The target is a protein-tyrosine-phosphatase from Dehalogenimonas.

Target sequence: MNKILFVCYANMCRSPMAEVLYKANMGRRQDEVQSCGTGAEDGCPASPGSVKAIARYQDNSGRPLSLRNHKSQALNHPLLKWADLVLTTDIGRSHSVRRFAPEEAYKVFTIGEFVGSGDQVPDPVGGTDADYQRCAKQLDDMTKLVASRLNDIENGRFTTEVASV

Starting minibinder sequence: MSEEDRLKKEVVEVLAEVSGRPTDDKLAKEIYRKVKKRLSSYGIRMKKFALFGKNGYTGRKILLAKLNLESEDSGEKFNLNIFYA

Here is the predicted structure of the unmutated complex.
């Protein structure tokens, strides 16, 4: 079980969608997931475009995913300390996190870096419903790859016995 | 700095020293030995150690170290998951 923090700019579109999509895509994994924004204000709802786009996807019970109760949160030190892994939408967000907390830089990756694609997630703000749907589709694919990569990493285990009683 | 933050820093420093080397049993034993030595100076016993990060992914190589630690003085437990690239 890992603690994963998704980071975008405002925590109203990309990172909230990534959070709920990862929860739907992690299969039997029991990871804890949160999201935040490097320039977020606390308490803002998810953007209407994101709420609409995410409803096309389903949780494990077949119910539409919802960001209706989402409240944005700003990047902060408690969240970074809570996180085992910090996954950002783009290299600019990774740079911002590393500047904010250089001591946490070792656990910061773009989602693309982590899954080996190199892709970044454009901000859909100011776009059409189709732009938000493309963003959600990209994050759906990328969060599936995150779960797969965590499984692949954990399958490459080396164990040193420490406490034989 | 909290005690947990200090322990994380020590483990991260060991991972940084070996960054870029092939991930194998030899490296895992070296990481274990170095971490054990550093943590013993704080009175911390390593109850479990596992290293992950070979095979099965593309792009930037990523290490995962999982540690279960216990303070010899207080009995306080620390469970660390450290991703490093």

All structures and substitution effects described here come from computational prediction, not measurement.

## Mutant 1

The binder receives V12F, A50I and F83M, and the predicted outcome is a steep decline in binding. In the parent sequence, helical V12 rests against target Y106, strand residue F83 against target N2, D84, L85 and L150, and A50 only grazes the target. The mutant cannot be placed reliably, so the cause is unresolved.

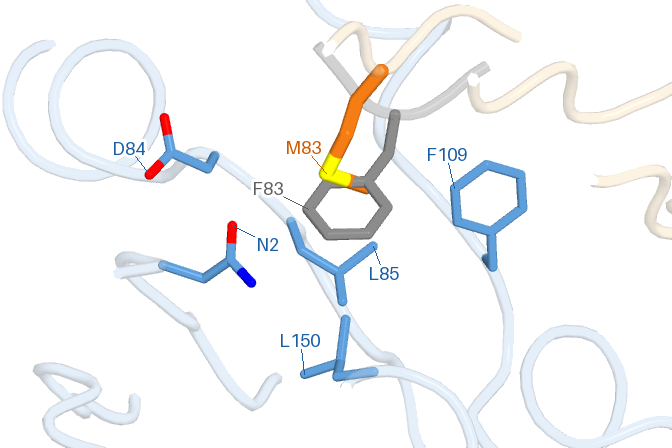
F83M near target N2, D84, L85 and L150, with the old side chain gray, the new one orange and target residues blue. Throughout, dashed lines are the polar contacts of just the one model drawn; the text goes by what most predictions agree on, which may be fewer bonds.

## Mutant 2

The D24M, Y57W, K66S mutant is predicted to bind far more weakly than the parent sequence. Serine cannot reproduce the salt bridge from K66 to target E154, while D24 and Y57 had only marginal contacts. No dependable binding arrangement emerges to show which change matters.

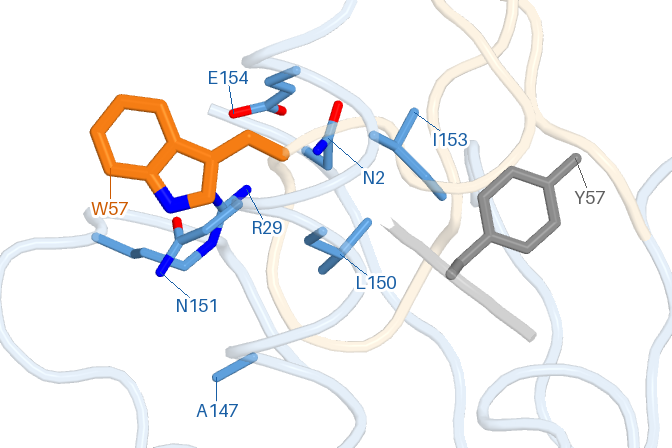
Y57W overlaid on the parent's pose, near target L150, N151, I153 and E154.

## Mutant 3

Following F52Y, R60I and K66G, predicted binding is greatly reduced. The binder shifts, and its residue 52 leaves target I153, E154, G156 and R157 for R149 and T159. Its salt bridge to target E154 and the hydrogen bond from N81 to target M1 disappear. Removing R60's positive charge near target R98 does not compensate.

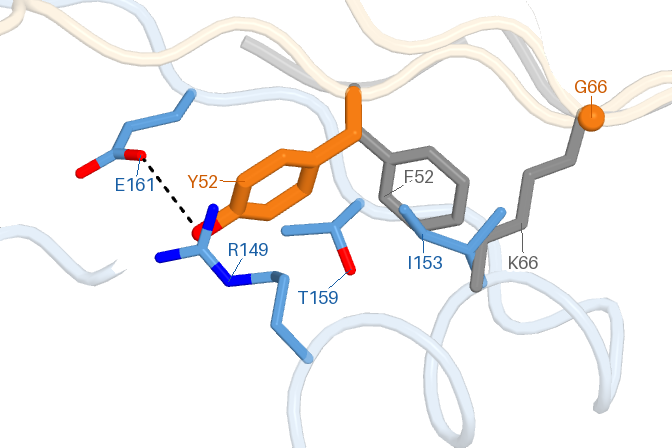
F52Y and K66G near target R149, I153 and T159, with the parent overlaid on the mutant's pose.

## Mutant 4

With F52S and K54M, both in the first strand, interaction with the target is predicted to be favoured. The small serine hydrogen-bonds to the backbone of target I153. Residue 54 moves from target G156 and F158 to F114, R149 and I153, a largely nonpolar patch that plausibly suits uncharged methionine.

Binder N55 and Y57 also gain backbone hydrogen bonds to target R149 and E113, respectively, although K66 loses its salt bridge. This mutant becomes the parent sequence.

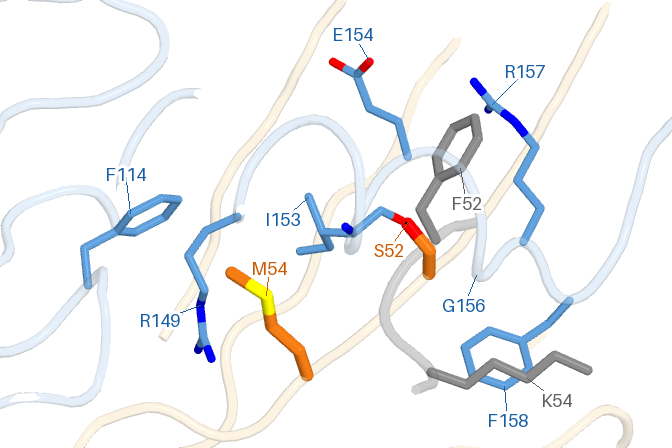
F52S and K54M near target F114, R149, I153 and G156.

## Mutant 5

With F49A and N81R, predicted binding comes out much weaker. A49 gains a backbone hydrogen bond with target V162, and R81 trades packing on target D84 for a salt bridge with E154. Binder M54, however, leaves target F114, suggesting that added polar contacts may not replace nonpolar packing.

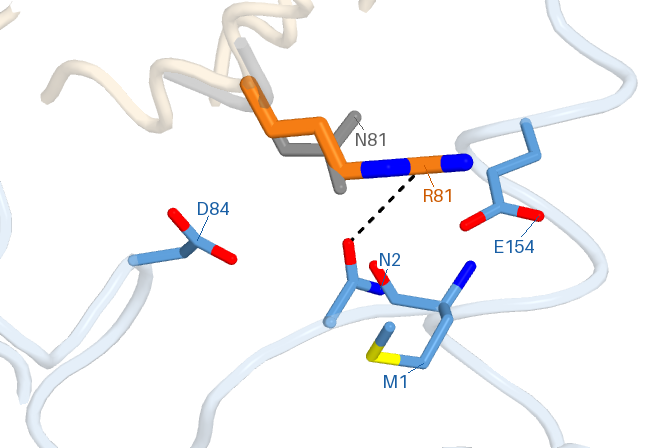
N81R near target M1, N2, D84 and E154.

## Mutant 6

The L51A, S52Q, M54K mutant's modelled grip is far looser than before. A51 settles against target F158, but Q52 lacks serine's hydrogen bond to target I153. K54 retains only target I153 of methionine's three partners, consistent with a charged side chain fitting this patch poorly.

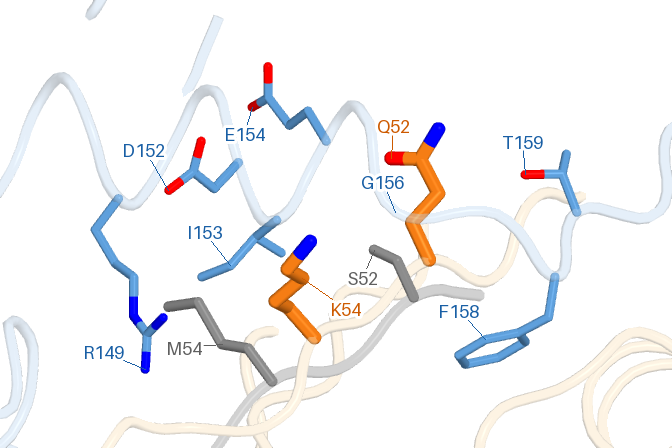
S52Q and M54K near target R149, I153 and E154.

## Mutant 7

Y32L, N81W and F83E are introduced, and the predicted result is a sharp decline. Y32 had no consistent contact, but N81 hydrogen-bonded to target M1 and N2. F83E puts a negative charge where a ring lay among target D84, L85, F114 and L150. That seems a poor match, although the mutant's placement is too uncertain to confirm it.

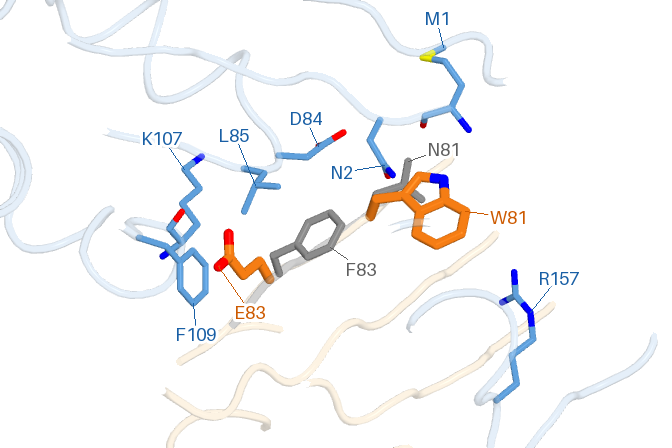
F83E and N81W overlaid on the parent's pose, near target M1, N2, D84 and L85.

## Mutant 8

The F49M, L51W, Y57F mutant is a much weaker predicted binder. M49 remains peripheral, and W51 packs against target F158. F57 keeps tyrosine's packing on target E113 and G116 to G118 but loses the backbone hydrogen bond with E113. Binder M54 also leaves target F114, suggesting a subtly displaced strand.

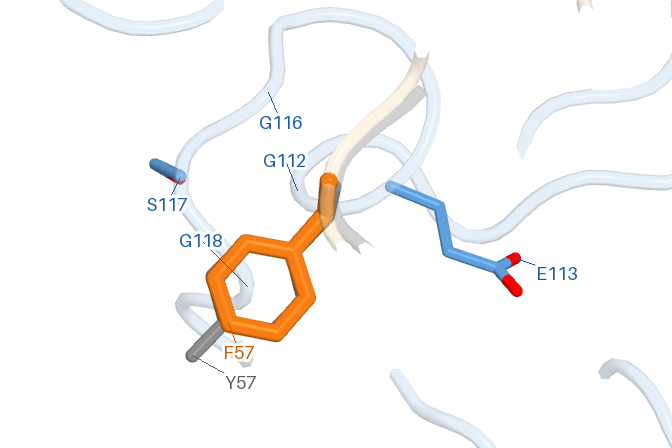
Y57F near target E113, G116, S117 and G118.

## Mutant 9

Following I62L and K66E in the second strand, modelled binding is strongly reduced. L62 keeps target F109 and F114 and adds I153, while E66 loses lysine's faint contact with target E154, possibly through repulsion. Elsewhere, binder Y57 and A85 lose backbone hydrogen bonds with target E113 and Y106, and M54 leaves target F114.

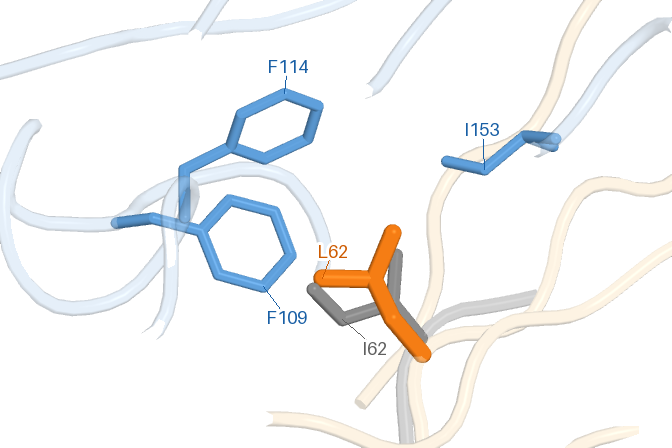
I62L near target F109, F114 and I153.

## Mutant 10

Under S52Q, R60K and Y84K, the interaction is predicted to be heavily disfavoured. The longer Q52 hydrogen-bonds to the backbone of target E154 instead of I153, and K84 still touches target Y106. K60 keeps arginine's charge but neither its packing on target F109 nor its salt bridge with E113, perhaps because it lacks the broad guanidinium group. Binder M54 again leaves target F114.

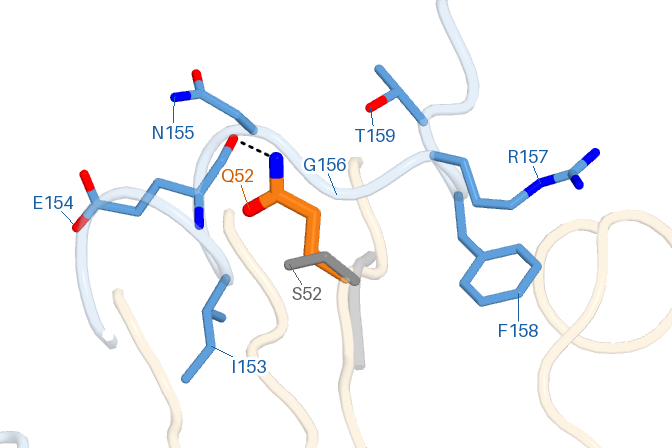
S52Q near target I153, E154 and G156.

## Mutant 11

With K48R, F49S and A50Q, computed binding comes out far weaker, and the complex has no reliable arrangement. These first-strand positions at most brushed target T159 to E161, so their contacts do not explain the result.

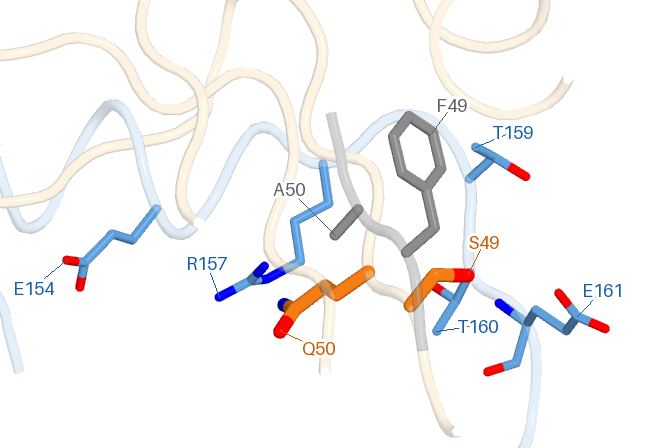
F49S and A50Q overlaid on the parent's pose, near target T159, T160 and E161.

## Mutant 12

The D25E, L51E, Y57S mutant's predicted grip is looser than the parent's. E25 stays marginal, and E51 gains a backbone hydrogen bond with target T159. The small S57 touches only target G116, giving up tyrosine's broad packing and backbone bond with target E113. Binder N81 also loses its hydrogen bonds to target M1 and N2.

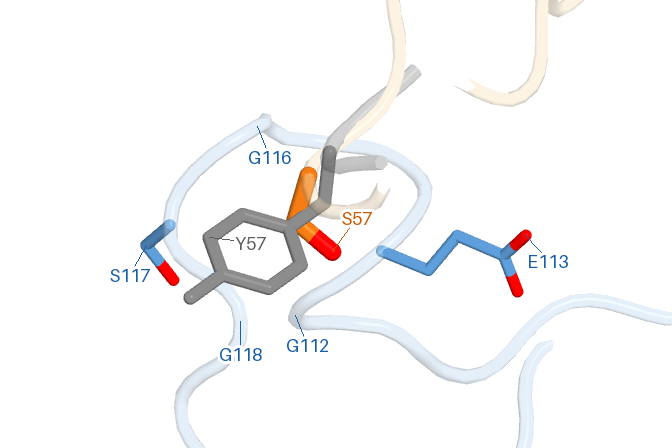
Y57S near target E113, G116, S117 and G118.

## Mutant 13

The binder receives G53A, G56L and T58E, and the predicted outcome is an improvement. Residue 53 still only skims the target, and loop residue 58 makes no consistent contact. L56 adds a nonpolar side chain against target F109 and F114, which glycine could not reach. This is the likeliest, though not isolated, source of the gain. Binder F83 leaves target F114, and the mutant becomes the parent sequence.

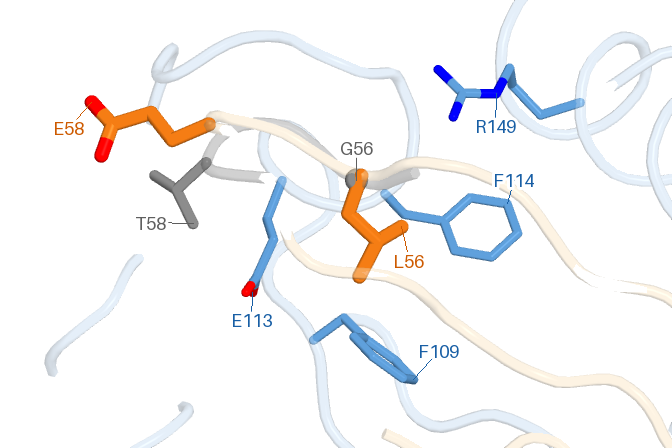
G56L and T58E near target F109, E113, F114 and R149.

## Mutant 14

The Y32F, A53L, M54E mutant is predicted to be a far weaker binder. F32 meets target V162 and L53 stays peripheral, but E54, like lysine earlier, retains only target I153. Binder S52 and Y57 lose their hydrogen bonds to target I153 and E113, suggesting that charge at position 54 unsettles the strand.

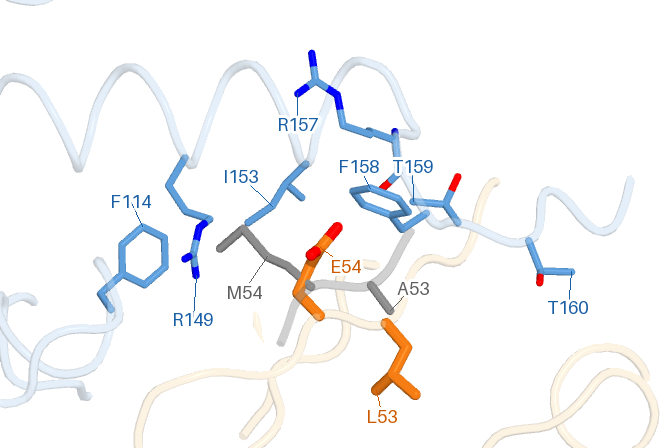
M54E and A53L near target F114, R149, I153 and F158.

## Mutant 15

Following A53I and N81A, predicted binding is reduced. I53 gains packing on target F158, but A81 has no amide to maintain asparagine's hydrogen bonds to target M1 and N2, and it scarcely reaches D84. These losses probably outweigh the gain.

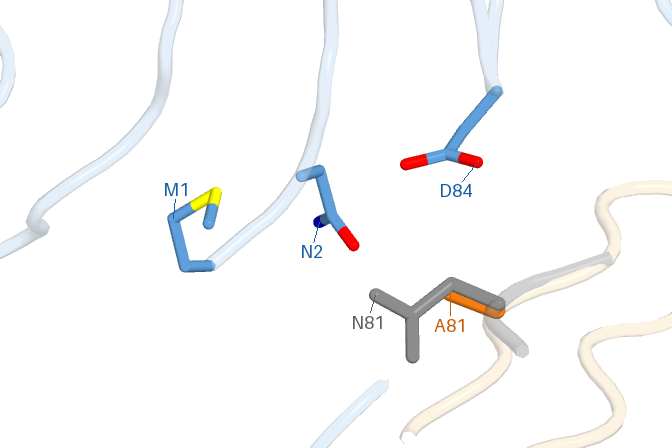
N81A near target M1, N2 and D84.

## Mutant 16

With K8N, A53V and Y57Q, the interaction is expected to be disfavoured. N8 hydrogen-bonds to target Y106, and V53 remains marginal. Q57 bonds to the backbone of target G116 but loses tyrosine's packing and bond with target E113. Binder N55 and L56 also lose their hold on target R149, F109 and F114, suggesting that the ring helps seat this segment.

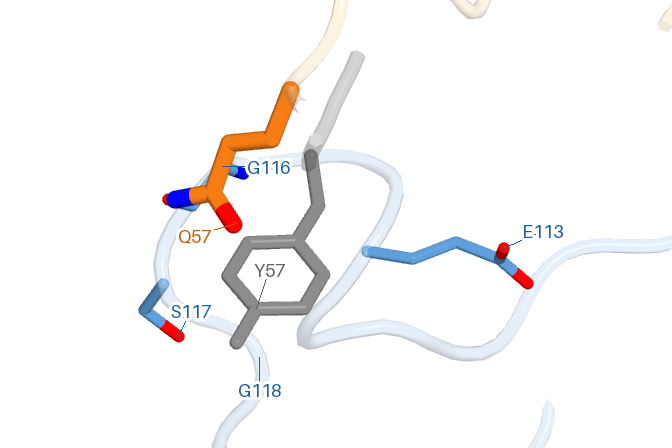
Y57Q near target E113, G116, S117 and G118.

## Mutant 17

With D25N, L56Y and A85Y, modelled binding comes out much weaker. N25 makes little contact, and Y85 preserves alanine's interactions. Y56 keeps target F109 but exchanges F114 for E113, while binder Y57 and R60 lose their backbone bond and salt bridge with E113. The larger ring may crowd these neighbours.

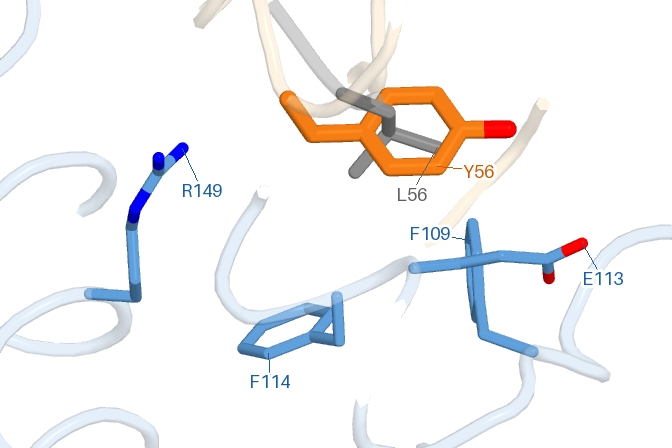
L56Y near target F109, E113 and F114.

## Mutant 18

The M46I, L64Y, A85G mutant's predicted grip is tighter than before. I46 only brushes target S164. Y64 keeps leucine's packing on target I153, extends it to E154 and hydrogen-bonds to N2, as suits a ring with a polar tip. G85 leaves target F109 but retains its backbone bond with Y106, and binder R60 gains a hydrogen bond to the backbone of target V108. All three substitutions are kept.

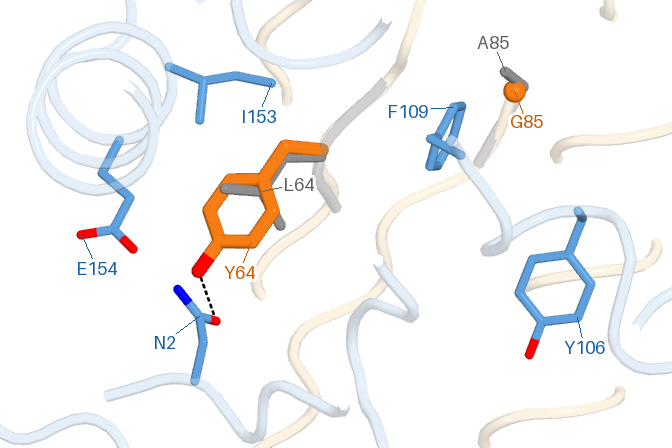
L64Y and A85G near target N2, Y106, F109, I153 and E154.

## What the predictions favour

The best design carries F52S, K54M, G53A, G56L, T58E, M46I, L64Y and A85G. It has a confidently modelled interface and far better predicted binding than the starting design.

Final sequence: MSEEDRLKKEVVEVLAEVSGRPTDDKLAKEIYRKVKKRLSSYGIRIKKFALSAMNLYEGRKILYAKLNLESEDSGEKFNLNIFYG

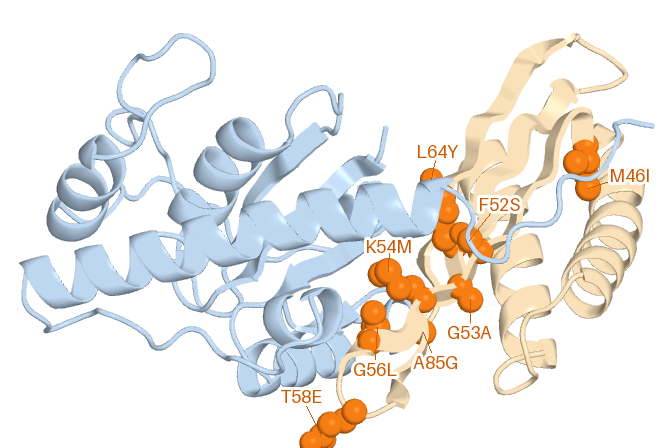
The final complex, with the target pale blue, the binder pale orange and substituted side chains as orange spheres.

The predictions favour covering target F109, F114 and I153 with medium-sized nonpolar side chains, here binder M54, L56 and I62. Aromatic residues flank them: Y57 on target E113 and G116 to G118, Y64 on target I153 and E154, and F83 on target L85 and L150. Binder V12 and Y84 cover target Y106.

Hydrogen bonds to the target backbone appear to position this surface, from binder S52 to I153, Y57 to E113, N81 to M1 and G85 to Y106. Arginine at binder position 60 supplies both packing and a salt bridge to target E113.

Because substitutions were tested in groups, individual preferences remain inferences. The predictions argue against charge at binder positions 54 and 83, glutamine at 52, tyrosine at 56, and replacing Y57, R60 or N81. They also disfavour gaining peripheral contacts at the expense of packing on target F114 or the backbone bond with target E113.